# Side-chain changes in a minibinder against a DUF6626 family protein

The target is a DUF6626 family protein from Rhizobium sp. SG_E_25_P2.

Target sequence: MNVSEIYQAMRSLGLASSQVQFSTVWLGRSPRYYSQLVATGRQPSVGALLGLANRLGRIAPSLRPNSGHAMLDLKLALDRHCERRELLAVRRHSSHALAPVAGSEGR

Starting binder sequence: MSEEEREAKRLVAILWLLEKIYESIVEQAPGDREVRRAARQARDFVRRLYESGGIGEEEFAEIYGAYEELLQ

Modelled complex:
């Protein structure tokens, strides 16, 4: 999967609003990082991709691993919502879906 | 569609996006222990999501299989 496909997926999920926001908020780089990657046909660095995965994990808190940090937020949010027996009933996700997560379980 | 259904579809889409991101990382850094550990935990999360009824059998087979293939 190349970087433009990642960006379009992030747009479809409503997580990225612009190329600049994707570069800075999600990849943790300069505002033109994405456009430069597309112009040169390069992939993001491992560090940028790991940062992206970690930030995605905060939105989806149950995927953060013990030592990797990237997926815990997906796990935590899903665990909280599953606890409320939402598999059959309404879940408390009105705030853009899940709580954006708390890395420490706290609010 | 319900809020729960929209959220479940969003979680599935995020799991697929993460799988593709991990593929890109493994292509650049094969054997990175932290990425492989993270991918294993995500794979195990997919199994737990299936067991809790959060995704169906068909989606489970597709996503879980993709993570398994990544981790070979």
């Amino acid at each position: 999967m190349n970087v433009s496909e990642i960006y379009q997926a992030m747009r479809s999920l409503g997580l990225a609003s612009s190329q600049v926001q994707f570069s800075t908020v999600w990849l943790g780089r300069s505002p033109r990082y994405y456009s430069q990657l597309v112009a040169t046909g390069r992939q993001p660095s491992v560090g940028a991709l790991l940062g992206l995965a970690n930030r995605l994990g905060r939105i989806a808190p149950s995927l953060r691993p013990n030592s990797g940090h990237a997926m815990l937020d997906l796990k935590l949010a899903l665990d909280r919502h599953c606890e409320r027996r939402e598999l059959l009933a309404v879940r408390r996700h009105s705030s853009h879906a899940l709580a954006p997560v708390a890395g420490s379980e706290g609010r | 569609m319900s809020e729960e259904e929209r959220e479940a579809k969003r979680l599935v889409a995020i799991l697929w996006l993460l799988e593709k991101i991990y593929e890109s990382i493994v292509e650049q850094a094969p054997g990175d222990r932290e990425v492989r550990r993270a991918a294993r935990q995500a794979r195990d999360f997919v199994r737990r999501l299936y067991e809790s009824g959060g995704i169906g059998e068909e989606e489970f087979a597709e996503i879980y299989g993709a993570y398994e293939e990544l981790l070979q």

Every structure and binding outcome described here is computed rather than measured.

## 1. L17E/L18K

L17E/L18K puts charges in the binder's first helix, where Leu17 touches target Met1, Ile6, Ala9, Met10 and Leu56, and Leu18 touches target Ala53, Leu56 and Leu63. The design is predicted to bind far worse than the start. No reliable binding arrangement emerges, probably because burying charges against this nonpolar surface is costly.

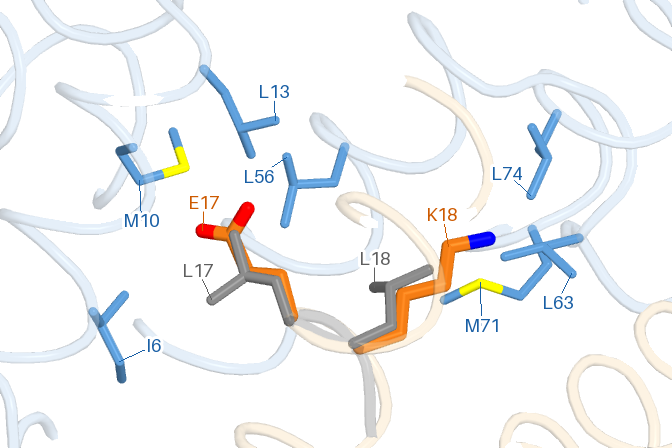
L17E/L18K overlaid on the starting pose, with old side chains gray, new ones orange and target residues, including Met10 and Leu56, blue. The close-ups each come from a single predicted structure, whose polar contacts are dashed; the discussion ignores those that don't recur across predictions.

## 2. A8S/L49I

A8S/L49I replaces two binder residues that lack persistent target contacts. It scores far above the start and becomes the running best. Neither new residue engages the target consistently, although the binder shifts and its Leu18 leaves target Leu56. The contacts do not explain the gain.

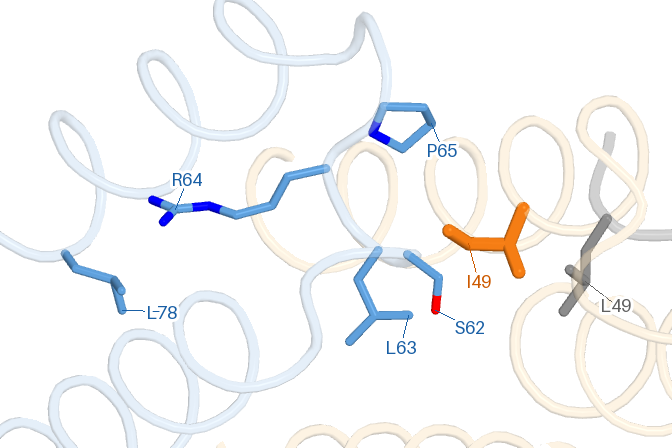
L49I with target Ser62, Leu63, Arg64 and Pro65.

## 3. K20R/I21V/F45M/S52R

Before this change, binder Lys20 touches target Met1, Ile21 meets target Ile6, Leu49 and Leu52, and Phe45 and Ser52 have no stable partner. The change is computed to be favorable and is carried forward. Arg20 keeps target Met1 and Val21 keeps only Leu52, while Met45 covers target Gly57, Ala60 and Pro61, and Arg52 grazes Pro61. Recruiting the second helix may help, though no substitution is tested alone.

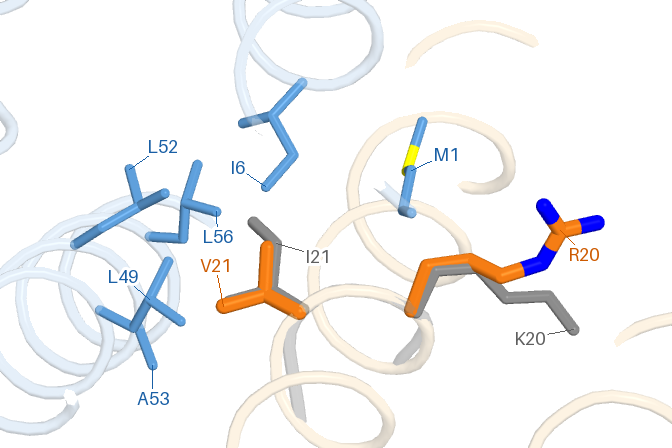
I21V/K20R with target Met1, Leu49 and Leu52, the old binder overlaid on the new pose.

## 4. I25A/Q41R/M45L/E62A

Binder Ile25 rests on target Leu49 and Leu50, and Met45 on target Gly57, Ala60 and Pro61, while Gln41 and Glu62 are unengaged. Replacing all four scores level with the running best, which stays. Ala25 loses target Leu50 and Leu45 loses Ala60, perhaps offset by binder Val21 reaching target Ala53 and Glu34 reaching Leu50.

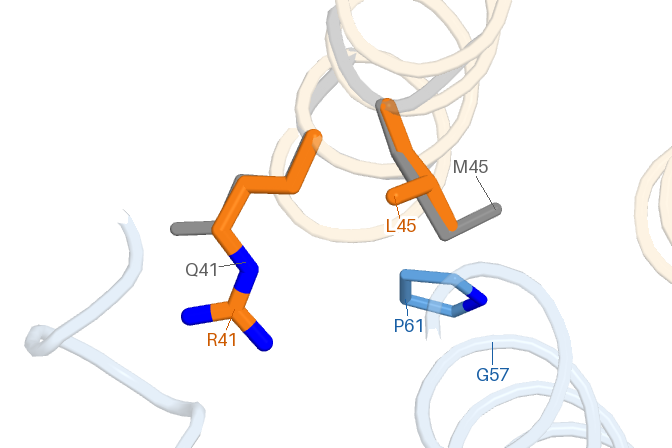
M45L/Q41R with target Gly57 and Pro61, the old binder overlaid.

## 5. E4D/I25A/G54A

Of the binder residues replaced here, only Ile25 has lasting contacts, with target Leu49 and Leu50. The design outperforms the running best in silico and succeeds it. Ala25 retains Leu49, and the repositioned binder surrounds target Arg64: Asp4 forms a salt bridge, the Ala54 backbone makes a hydrogen bond, and Glu7 and Ser8 lie alongside. This polar network plausibly supplies the gain, since I25A also appears in the neutral design 4.

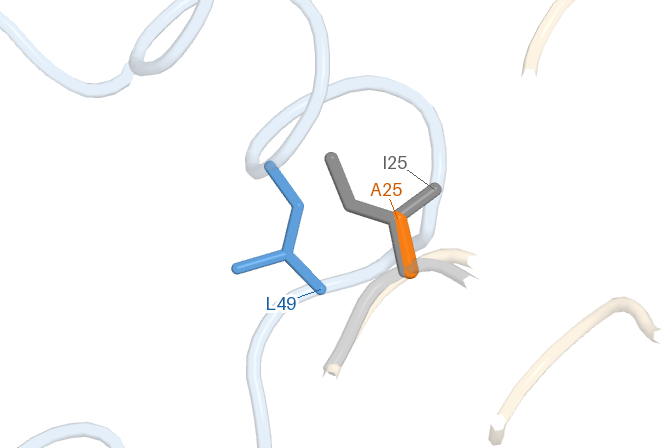
I25A with target Leu49, the old binder overlaid.

## 6. M1D/R10Y

M1D/R10Y alters the binder's unengaged Met1 and its Arg10, which touches target Leu13 and hydrogen-bonds to its backbone. Predicted binding is about the same, and the change is dropped. Tyr10 preserves both interactions and adds target Leu63, suggesting that another large hydrogen-bond donor can serve here.

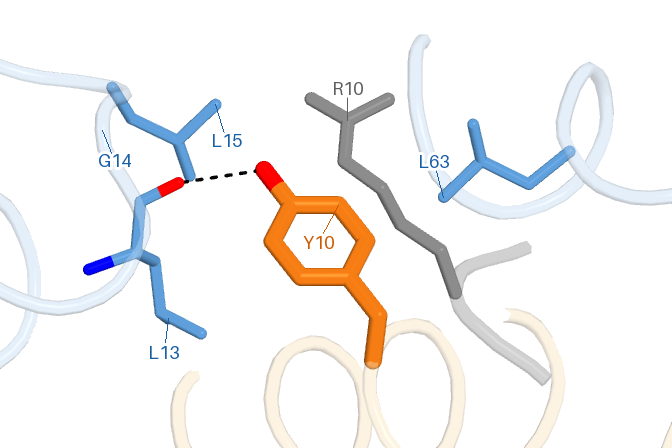
R10Y with target Leu13, Gly14, Leu15 and Leu63.

## 7. I14P/R20K/E58D

Binder Ile14 lies against target Leu13 and Leu15, Arg20 meets target Met1, and Glu58 has no regular partner. Their replacement is expected to reduce affinity greatly. Lys20 keeps its contact, but Pro14 moves to target Leu63, and both the Arg64 salt bridge and the Leu13 hydrogen bond disappear. Proline lacks a backbone amide hydrogen and probably distorts the first helix.

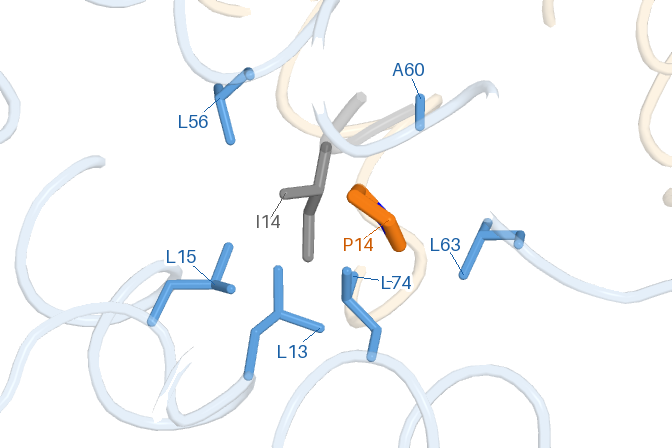
I14P with target Leu13, Leu15 and Leu63.

## 8. Y22Q/V35A/R52M

In the running best, Tyr22 touches target Ala53, Val35 touches target Leu50, and Arg52 hydrogen-bonds to the target backbone at Pro61 and Leu63. This design scores far below it. Gln22 and Ala35 keep their partners, while Met52 settles on target Arg64, which loses binder Asp4, Glu7 and Ser8. Methionine's inability to donate arginine's hydrogen bonds may contribute.

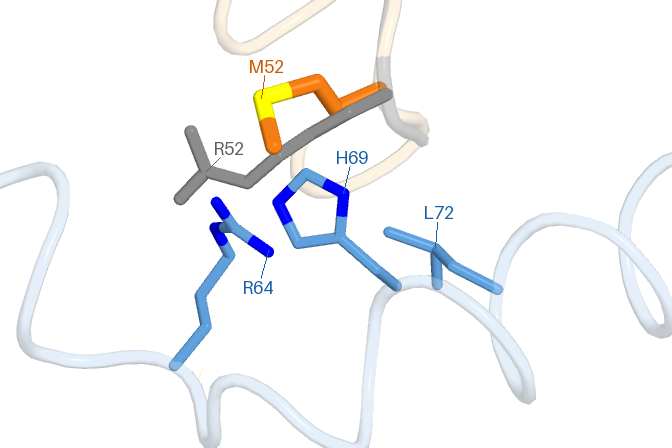
R52M with target Arg64, His69 and Leu72, the old binder overlaid.

## 9. E27A/Q28Y/R52Y/I55Y

Two residues changed here bond to the target backbone, Gln28 at Pro44 and Val46, and Arg52 at Pro61 and Leu63. Ile55 grazes target Arg64, and Glu27 is unengaged. The change is computed to be strongly unfavorable. Tyr28 lies on target Gln43 and Leu49, Tyr52 on target Met71 and Lys75, and Ala27 and Tyr55 find no stable partner. Aromatic packing apparently fails to replace the hydrogen bonds.

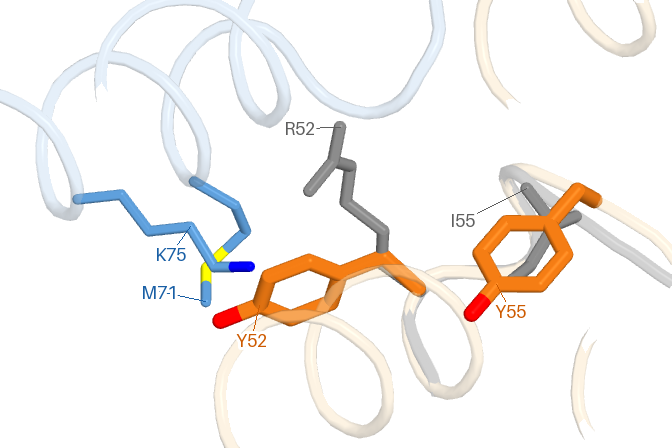
R52Y/I55Y with target Met71 and Lys75, the old binder overlaid.

## 10. D4E/E7D/R52H

This change affects binder Asp4 and Glu7, both on target Arg64, and Arg52, bonded to target Pro61 and Leu63. The design underperforms severely in silico. Glu4 keeps the salt bridge, Asp7 only brushes target Leu63 and Arg64, and His52 moves to target Ala70. Histidine is probably too short to reproduce arginine's backbone bonds, though the acidic substitutions may also matter.

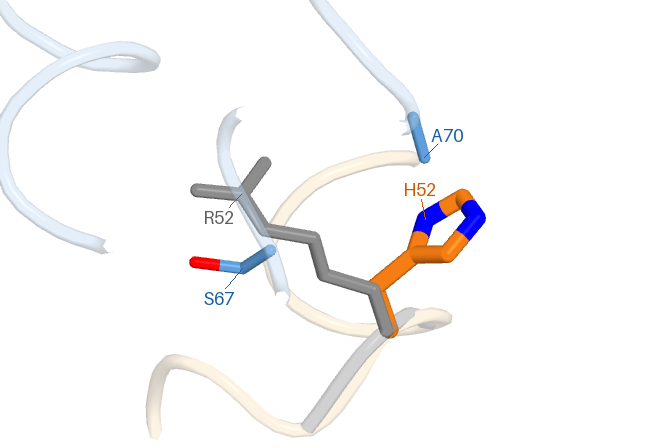
R52H with target Ser67 and Ala70, the old binder overlaid.

## 11. L15I/L18M/R20M/I55M

Binder Leu18 contacts target Ala53 and Leu56, Arg20 contacts target Met1, and Leu15 and Ile55 skim target Ala60 and Arg64, respectively. With all four replaced, predicted binding is far worse. Met18 trades Ala53 for target Gly57, Met20 keeps its partner, and Ile15 and Met55 disengage. Binder Asp4, Ser8 and Leu11 leave Arg64, a likely cost that cannot be traced to one substitution.

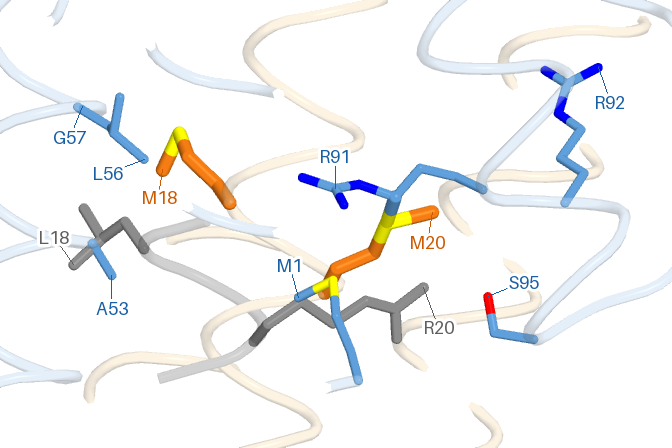
L18M/R20M with target Met1, Ala53, Leu56 and Gly57.

## 12. D4E/E19H/M45L/E59D

Here binder Asp4 initially pairs with target Arg64, Met45 covers target Gly57, Ala60 and Pro61, and Glu19 and Glu59 lack lasting contacts. The design scores far below the running best. Glu4 loses the salt bridge, Leu45 loses Ala60, and His19 and Asp59 remain unengaged. Binder Ser8 and Leu11 also leave Arg64, so disruption of that network is a plausible cause.

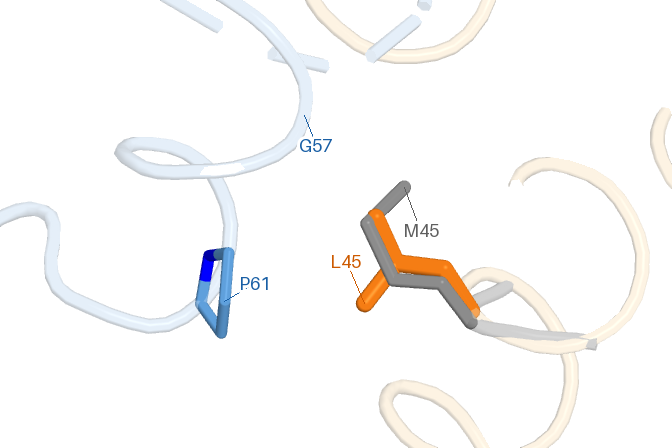
M45L with target Gly57 and Pro61, the old binder overlaid.

## 13. S8E/R10I/E27Q/I55Q

Binder Ser8 and, marginally, Ile55 touch target Arg64, Arg10 bonds to target Leu13, and Glu27 has no stable partner. Changing them is expected to reduce affinity sharply. The binder cannot be placed reliably, so contacts offer no explanation, although isoleucine's side chain cannot supply the hydrogen bond to Leu13.

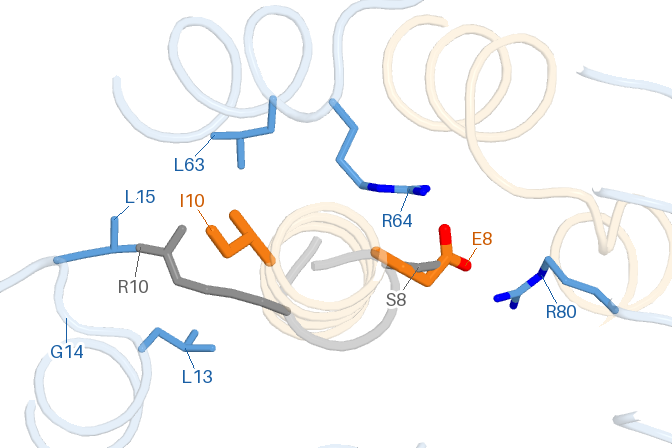
R10I/S8E overlaid on the earlier pose, with target Leu13 and Arg64.

## 14. R20A/V35A/I49V/G56H

This change trims binder Arg20 (on target Met1), Val35 (on Leu50) and Ile49 (on Ala60 and Pro61), and enlarges the unengaged Gly56. It is computed to be unfavorable. Both alanines keep their partners and His56 reaches target Arg84, but Val49 disengages, and binder Glu7, Ser8 and Leu11 leave target Arg64. Looser packing along that stretch may explain the decline.

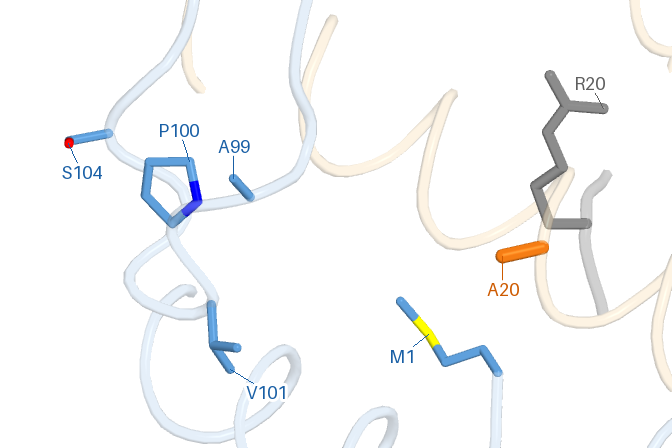
R20A with target Met1, Ala99, Pro100 and Val101.

## 15. L18M/M45L/E59D

Binder Leu18 sits on target Ala53 and Leu56, and Met45 on target Gly57, Ala60 and Pro61, while Glu59 is unengaged. Their replacement is computed to be neutral and is not retained. Met18 keeps both partners, Leu45 keeps only Gly57, and Asp59 gains none. Preserved nonpolar character seems sufficient, suggesting that these substitutions alone do not account for designs 11 and 12.

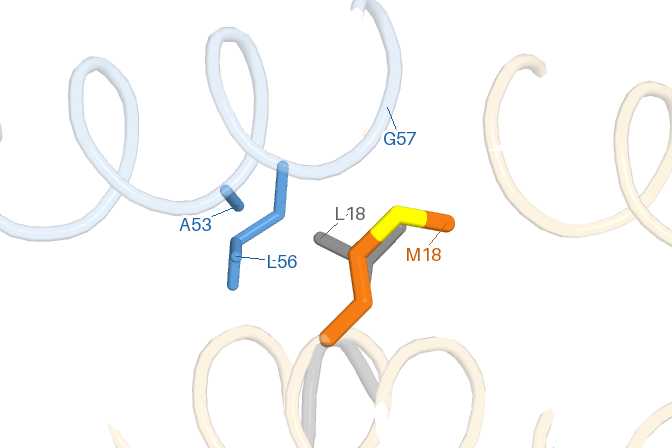
L18M with target Ala53, Leu56 and Gly57, the old binder overlaid.

## 16. S8E/E58Q

S8E/E58Q replaces binder Ser8, which touches target Arg64, and the unengaged Glu58. The design roughly matches the running best in silico without displacing it. Contacts are unchanged, and Glu8 forms no salt bridge, perhaps explaining the lack of gain. S8E alone therefore seems unlikely to explain design 13.

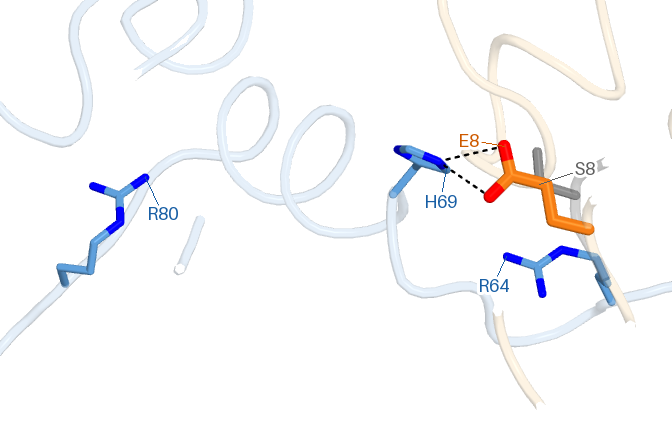
S8E with target Arg64, His69 and Arg80.

## 17. E5H/V35L

E5H/V35L alters binder Glu5, which lacks a stable partner, and Val35, which rests on target Leu50. Expected affinity is essentially unchanged, and the running best stands. His5 stays unengaged and Leu35 only skims target Val46 and Leu50, so the extra bulk apparently adds little.

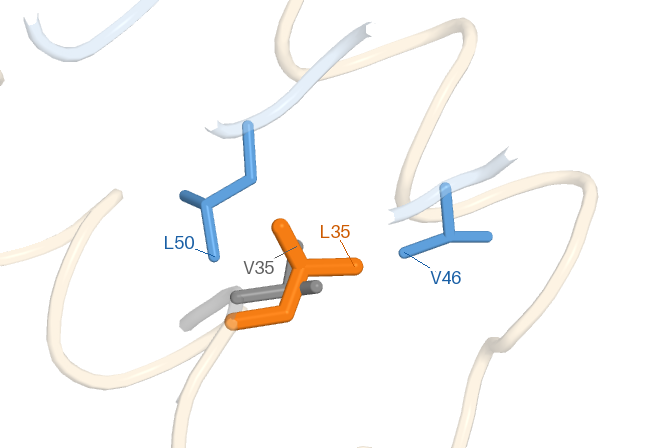
V35L with target Val46 and Leu50.

## 18. L18I/Y22L/E59Q

Binder Leu18 and Tyr22 share target Ala53, Leu18 also meets target Leu56, and Glu59 is unengaged. The changed design is predicted to bind about equally well and is not kept. Ile18 holds Leu56, Leu22 holds Ala53, and Gln59 adds no contact. This patch seems to accept several nonpolar shapes.

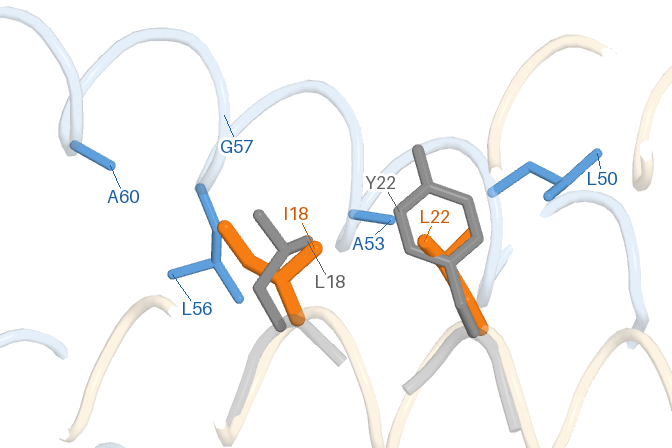
L18I/Y22L with target Leu50, Ala53 and Leu56.

## 19. A38G/I55F

A38G/I55F changes two marginal contacts, binder Ala38 with target Leu50 and binder Ile55 with target Arg64. It scores on a par with the running best, which remains. Neither new residue holds a contact, suggesting that the originals contribute little directly.

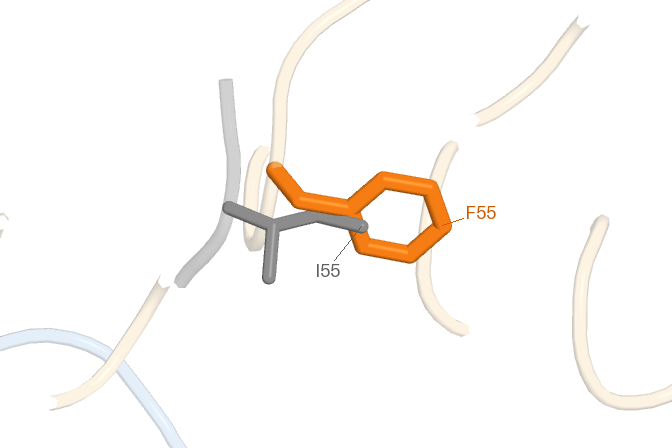
I55F, with no target residue close enough to draw.

## The final design and what the predictions favor

Design 5 is the best overall, carrying E4D/A8S/K20R/I21V/I25A/F45M/L49I/S52R/G54A. It is predicted to bind far better than the start, with a confidently modelled interface.

Final binder sequence: MSEDERESKRLVAILWLLERVYESAVEQAPGDREVRRAARQARDMVRRIYERGAIGEEEFAEIYGAYEELLQ

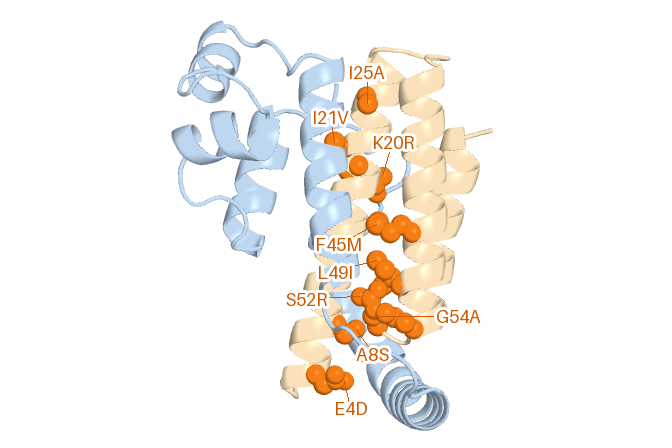
The final complex, with the target pale blue, the binder pale orange and side chains that differ from the start as orange spheres.

The predictions favor a nonpolar face on the binder's first helix, where Leu11, Ile14, Leu17, Leu18, Val21 and Ala25 cover a target surface including Leu13, Leu49, Ala53, Leu56 and Leu63. From the second helix, Met45 and Ile49 cover target Ala60 and Pro61. Binder positions 18, 22, 35 and 45 can accept some other sizeable nonpolar residues.

Around this core, the predictions favor polar anchors: a hydrogen-bond donor at binder position 10 for target Leu13, Gln28 for target Pro44 and Val46, Arg52 for target Pro61 and Leu63, and Asp4 with the Ala54 backbone for target Arg64. Because the substitutions come in groups, their individual roles remain inferences. With that caution, the predictions argue against charges at binder positions 17 and 18, proline in the first helix, replacement of Arg52, and changes that draw the binder away from target Arg64.